Biochemist: The target is a putative nucleic acid-binding Zn ribbon protein from Leucobacter.

Target sequence: MLESVVVDMGWSSELEQARIIEEWPAFVGTATAEHTTVTGIRDGVLEIQCDSTTWATELRRLRAEMLTRLLTEYPDSEIRDLRFRAPGAPSWRHGPRVVPGRGPRDTYG

Starting binder sequence: ESLMAIYVRVYRKIIRAARRELRRQGVSGRRLRRLVRRDRRAARRYLRRDYARSSPPAAVAALVAALEAQ

The predicted pose of the binder on its target:
Amino acid sequence: MLESVVVDMGWSSELEQARIIEEWPAFVGTATAEHTTVTGIRDGVLEIQCDSTTWATELRRLRAEMLTRLLTEYPDSEIRDLRFRAPGAPSWRHGPRVVPGRGPRDTYG
Amino acid sequence: ESLMAIYVRVYRKIIRAARRELRRQGVSGRRLRRLVRRDRRAARRYLRRDYARSSPPAAVAALVAALEAQ
């Protein structure tokens, strides 16, 4: 009865999400933790900011495995996915306005 | 906000909801006090077990003390 109320009211999910954030370094290991920050959980998506594109790319390759481990360790978390963000686009093109179609800088990254 | 503070906040939510539901069912007086006391023990047991999954024994003891003070 008590456990079903906690689950039904979403408090079990609230507790597990708090634990995921607290335990992130232990979950991913110290090296990865030094290059990542959990920025939040939104609509069941755990959002992680990486400090380099290399880290974001590598973690994206591991996403499915990491999600499986996460759900095993945090079965009531209601997490559905992991999103790894690379740092923002470089700002090396803040100079003169670029005319489209004549030689614009590629902002693809 | 610390992890322990979040667990204390959830504990309060659980007990407030449990008391409210018992009152809605017409429970009052000594029976209400008895059932709320039972639910407090059950909630503390649940939260202690859950907290221990991520916290060392000393931190778990601190949580239990904090919950018992509620």

All structures and effects on binding here are computed predictions, untested by experiment. What does D50W do to the binder?

Structural biologist: It is predicted to be strongly deleterious, so the starting design remains the parent. D50, on the binder's second helix, forms a salt bridge with target R19. Tryptophan replaces that charge with a large ring, and the candidate has no reliable placement on the target. The site may have little room for such bulk.

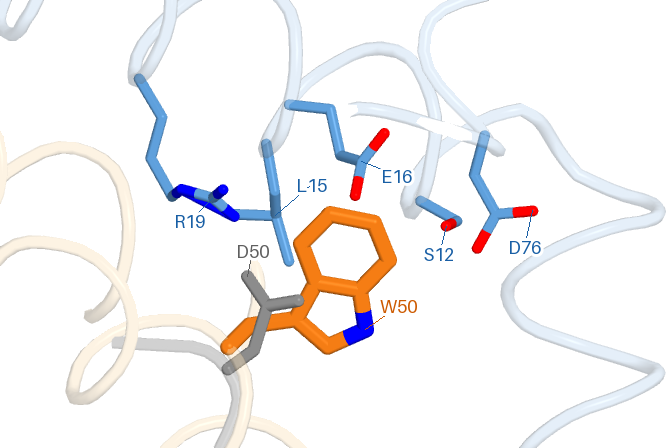
D50W overlaid on the parent's pose near target E16 and R19, with the old side chain gray, the new one orange and target residues blue. Throughout, dashed lines are the polar contacts of just the one model drawn; the text counts only contacts that most of the models share.

Biochemist: What about Y7V, V10A and A43I together?

Structural biologist: That combination is also predicted to be strongly deleterious. On the parent's first helix, Y7 rests against target L15, and V10 against target W11 and L15, while A43 on the second helix grazes target L2. No convincing complex emerges for the candidate. Shrinking two hydrophobic side chains plausibly hollows out the interface, but the three effects cannot be separated.

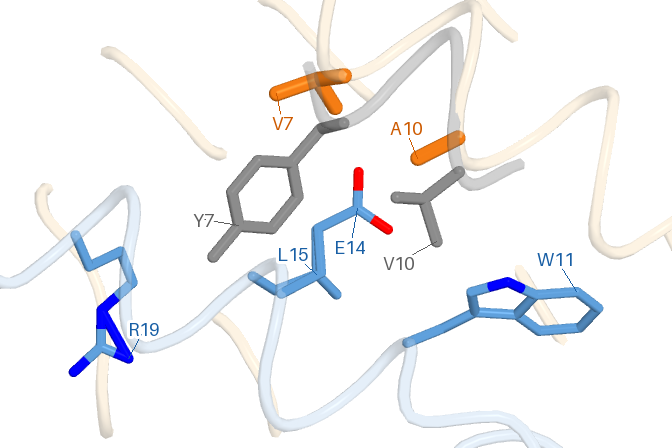
V10A and Y7V superimposed on the parent's pose, near target W11 and L15.

Biochemist: And V10W alone?

Structural biologist: The predicted effect is severely deleterious. Valine fits against target W11 and L15, whereas with tryptophan the binder's placement becomes uncertain. Both side chains are hydrophobic, so size and shape probably matter here.

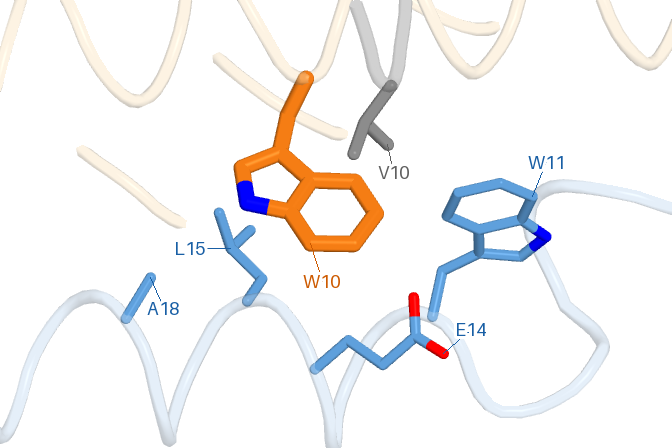
V10W beside target W11, E14, L15 and A18.

Biochemist: How do I6V, R53K and S55K fare?

Structural biologist: Together they are predicted to be beneficial, and this candidate becomes the parent. Binder V6 keeps isoleucine's contact with target A18. On the second helix, R53 pairs with target E16 but also lies against the like-charged target R19; K53 only brushes both. In the binder's loop, S55 has no steady partner, while K55 forms a salt bridge with target E22. Binder S54 loses its packing against target E23. The new charge pair may help, though no change is isolated.

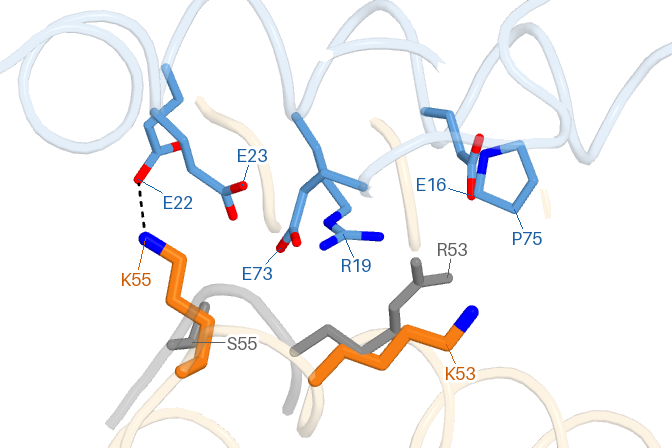
R53K and S55K with target E16, R19, E22 and E23.

Biochemist: What happens with L3A, V10L and I14V?

Structural biologist: They are predicted to be highly deleterious. All three sit on the binder's first helix, where L3 meets target A18, R19 and E22, V10 meets target W11, E14 and L15, and I14 meets target V6 and W11. The candidate lacks a dependable binding mode. Trimming two side chains while enlarging the one between them may spoil the fit of that face.

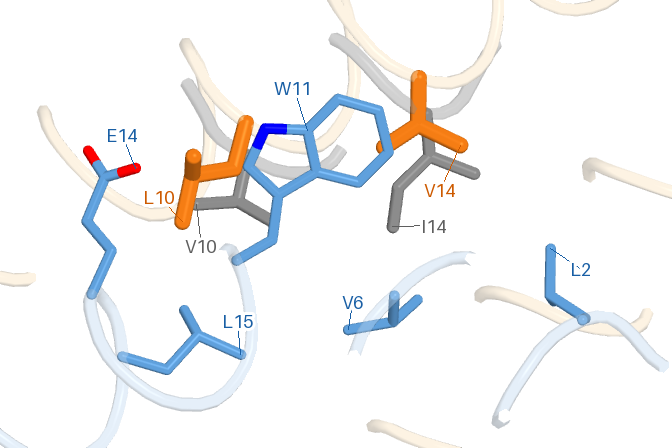
V10L and I14V laid onto the parent's pose, near target V6, W11 and L15.

Biochemist: What does A43E do?

Structural biologist: A strongly deleterious effect is predicted. The parent's A43 only just reaches target L2, yet with glutamate the complex cannot be modeled confidently. That light contact explains little, though a longer, charged side chain may be hard to accommodate near a leucine.

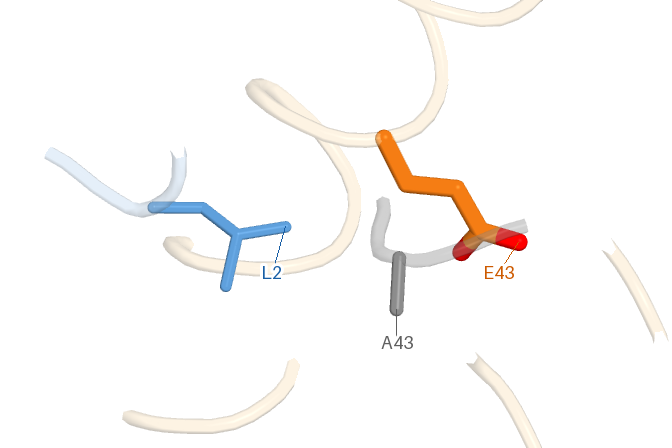
A43E overlaid on the parent's pose beside target L2.

Biochemist: And I14N?

Structural biologist: It is predicted to be deleterious. Binder I14 touches target V6 and W11; asparagine keeps only W11, adding a hydrogen bond to it. The binder shifts, bringing its A43, Y46 and L47 against target W11, while its K13 stops packing there and its S54 loses a hydrogen bond to target E23. The new contacts apparently do not replace isoleucine's nonpolar fit.

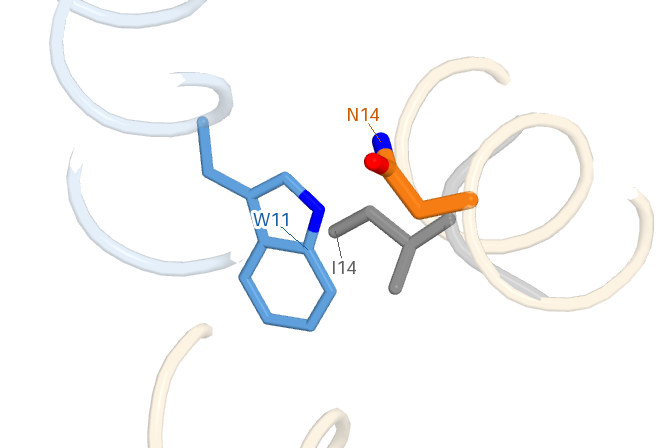
I14N beside target W11, with the parent laid onto the candidate's pose.

Biochemist: How about R9E?

Structural biologist: This charge reversal is predicted to be deleterious. R9, on the binder's first helix, makes a salt bridge with target E14, while E9 finds no lasting partner. Binder A17 gains a contact with target M9, but losing the charge pair probably outweighs it.

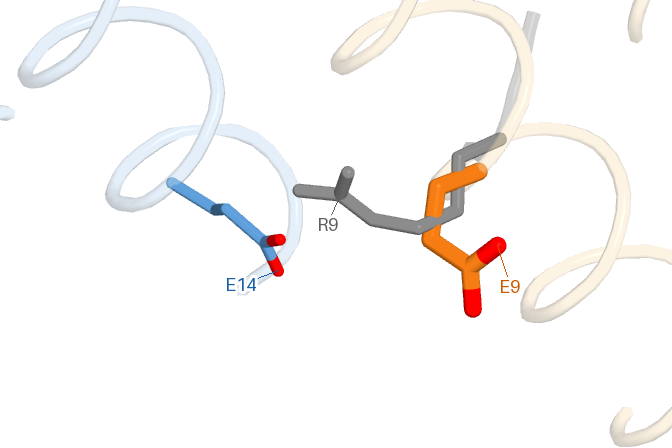
R9E with target E14.

Biochemist: What comes of V10I, A42I and L47M?

Structural biologist: The set is predicted to be deleterious. Binder I10 touches target W11, E14 and L15, just as valine does. On the second helix, I42 makes fuller contact with target L2 than alanine does, and M47, like leucine, only skims target L15. These contacts do not explain the decline.

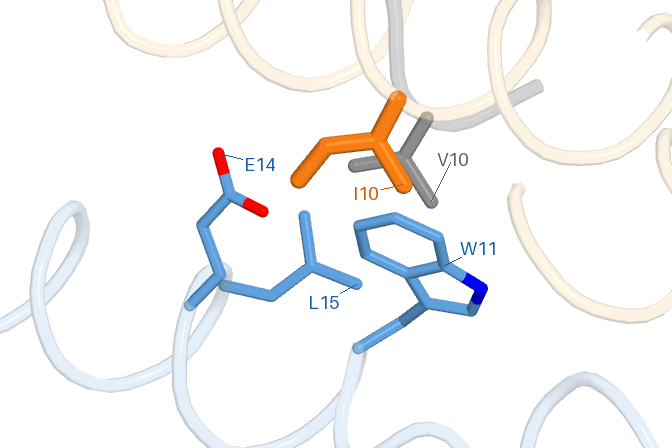
V10I among target W11, E14 and L15.

Biochemist: What about V6H in the binder?

Structural biologist: It is predicted to be strongly deleterious. Valine lies against target A18. Histidine keeps that contact and also reaches target E14, forming a hydrogen bond, so the contacts alone give no reason for the loss. Perhaps confining a polar ring here costs more than the bond returns.

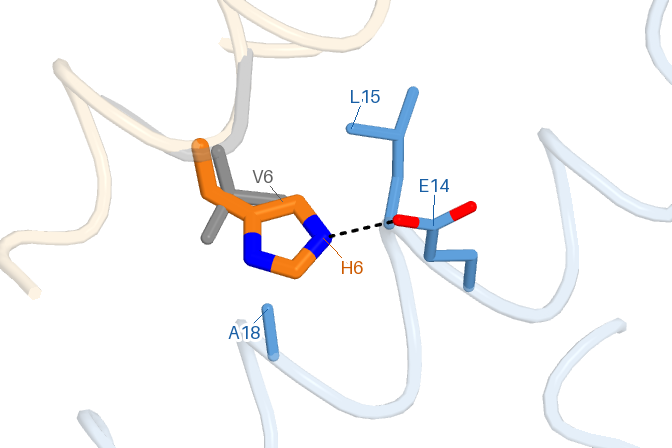
Binder V6H near target E14, L15 and A18.

Biochemist: And K13I?

Structural biologist: The prediction is a severely deleterious change. K13, on the binder's first helix, lies along target W11 and forms a salt bridge with target E14. With isoleucine there is no trustworthy arrangement to inspect, so the cause is unclear. A branched, nonpolar side chain may fit poorly beside the target's tryptophan.

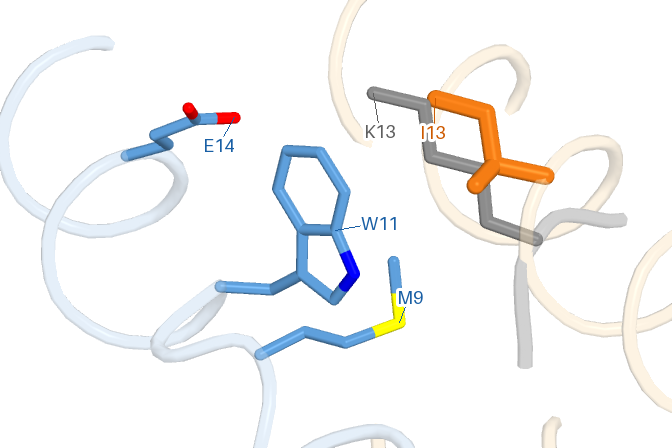
K13I with target M9, W11 and E14.

Biochemist: How does a candidate with A43K, D50R and K53Y compare?

Structural biologist: Those changes are predicted to be highly deleterious. On this parent's second helix, A43 grazes target L2, D50 sits near the like-charged target E16, and K53 lightly touches target E16 and R19. Arginine at 50 might relieve one repulsion but create another with target R19. The candidate cannot be placed reliably, and no single change can be blamed.

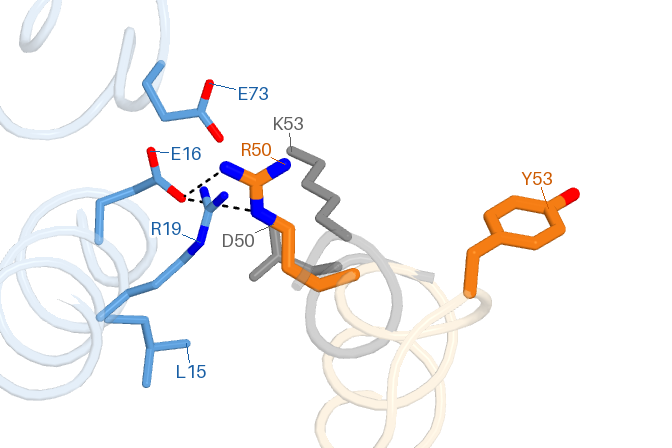
D50R and K53Y near target L15, E16 and R19.

Biochemist: What about V6T, Q25R and Y46R?

Structural biologist: Their predicted effect is strongly deleterious. In the parent, binder V6 meets target A18, Q25 has no regular contact, and Y46 on the second helix rests on target E3 and V6. The candidate has no well-defined pose. Making two packing positions more polar is a plausible cause, though their contributions are unresolved.

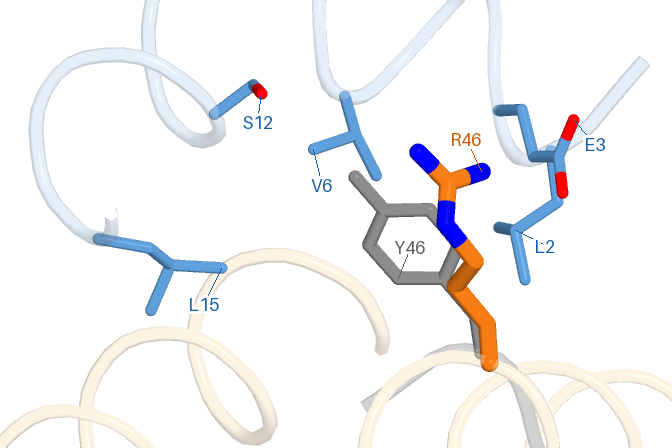
Y46R superimposed on the parent's pose, near target L2, E3 and V6.

Biochemist: And V10K, Y46N and D50Y?

Structural biologist: This trio is predicted to be severely deleterious, and no credible complex results. It puts a charge where binder V10 meets target W11 and L15, removes the ring that covers target E3 and V6, and adds bulk near target E16. Burying lysine is likely costly, but any of the three could contribute.

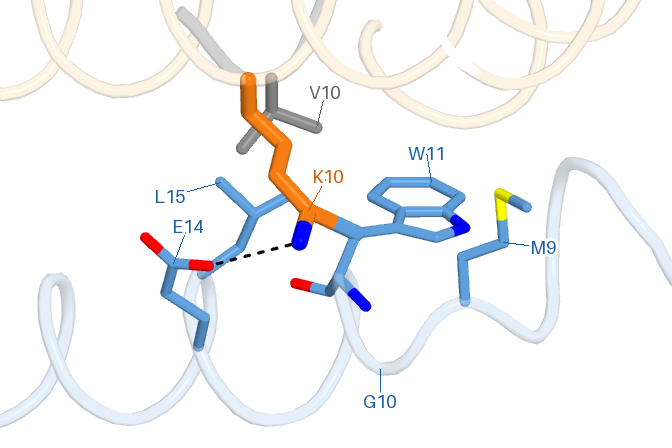
V10K near target M9, W11, E14 and L15.

Biochemist: What does K13S do?

Structural biologist: It is predicted to be beneficial and is carried into the new parent. Serine gives up lysine's salt bridge with target E14 but still touches target W11. Binder A17 now packs against target W11, and binder Y46 against target L2. That salt bridge therefore looks dispensable. A small polar residue may let the surfaces settle together in a way that isoleucine does not.

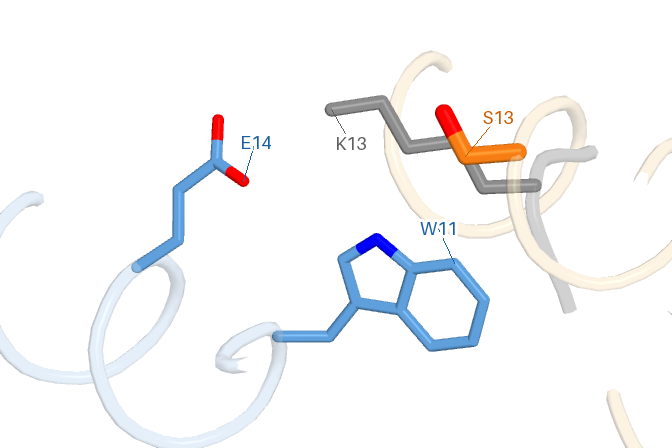
K13S beside target W11 and E14.

Biochemist: How about A42E?

Structural biologist: That change is predicted to be neutral, so the parent keeps A42. Alanine brushes target L2, and glutamate makes only glancing contact with target M1 and L2. This position probably lies at the rim, where a charge can stay in water.

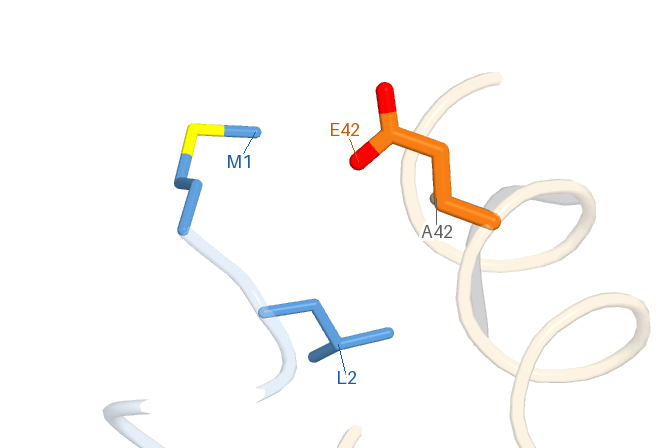
A42E with target M1 and L2.

Biochemist: And L3N?

Structural biologist: It is predicted to be strongly deleterious. Binder L3 nestles against target A18, R19 and E22, and asparagine leaves the binding mode uncertain. Arginine and glutamate have nonpolar stems beneath their charged tips, which leucine probably covers better than a short amide can.

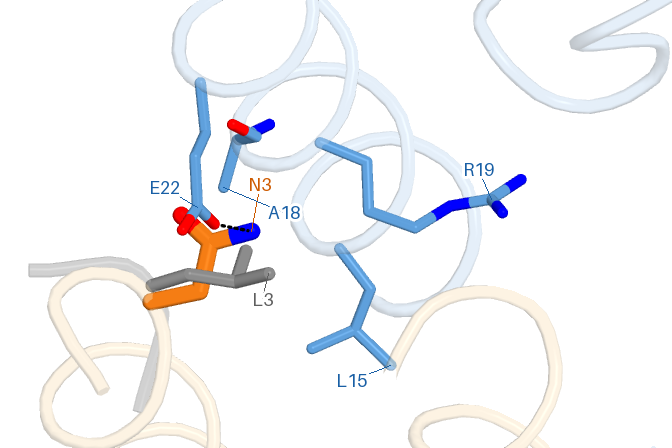
L3N near target A18, R19 and E22.

Biochemist: What happens with A17Y?

Structural biologist: The change is predicted to be beneficial, making this candidate the parent. A17, on the binder's first helix, touches only target W11. Tyrosine keeps that contact and extends to target V5 and M9, so its ring seems to cover a hydrophobic patch that alanine leaves largely open.

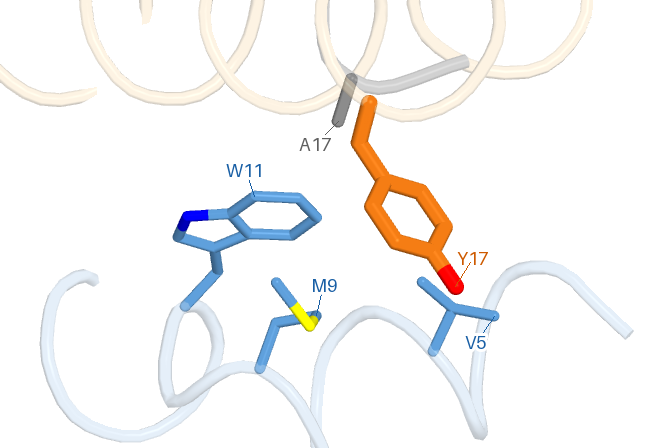
A17Y with target V5, M9 and W11.

Biochemist: Which design is best overall?

Structural biologist: The one carrying I6V, K13S, A17Y, R53K and S55K. Together these changes are predicted to be strongly beneficial relative to the start, and the interface is modeled with confidence.

Its sequence is: ESLMAVYVRVYRSIIRYARRELRRQGVSGRRLRRLVRRDRRAARRYLRRDYAKSKPPAAVAALVAALEAQ

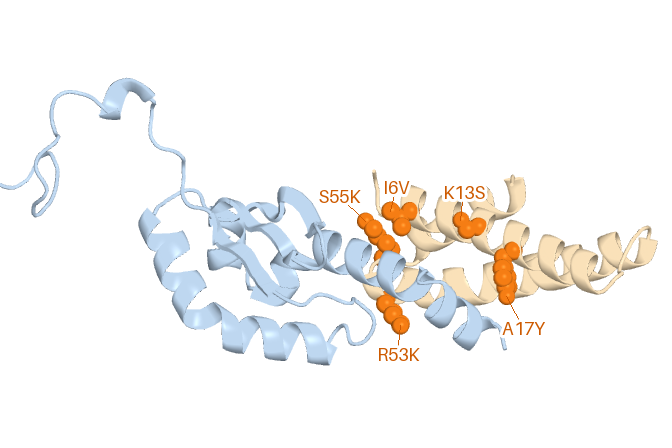
The whole final complex, with the target pale blue, the binder pale orange and side chains that differ from the start as orange spheres.

Biochemist: So what does this target want from a binder?

Structural biologist: The predictions favor a closely fitted, mostly hydrophobic face on the first helix. Binder L3 and V6 cover the area around target A18, Y7 meets target L15, and V10 and I14 lie against target W11. Valine fares best among the residues tried at 10, although only tryptophan is examined alone. Beside target W11, a small serine is favored at binder position 13, and at 17 an aromatic ring that reaches target V5 and M9. On the second helix, Y46 covers target L2, E3 and V6.

Around that core, the predictions favor a positive charge at binder position 9 for target E14. The best design also pairs K55 with target E22, though that benefit is never isolated, and hydrogen bonds S54 to target R19 and E23. Binder position 42 tolerates glutamate without gain.

On the binder, the predictions argue against asparagine at 3 or 14, histidine at 6, tryptophan at 10 or 50, isoleucine at 13, and glutamate at 9 or 43. They favor preserving the nonpolar fit over trading it for an extra hydrogen bond.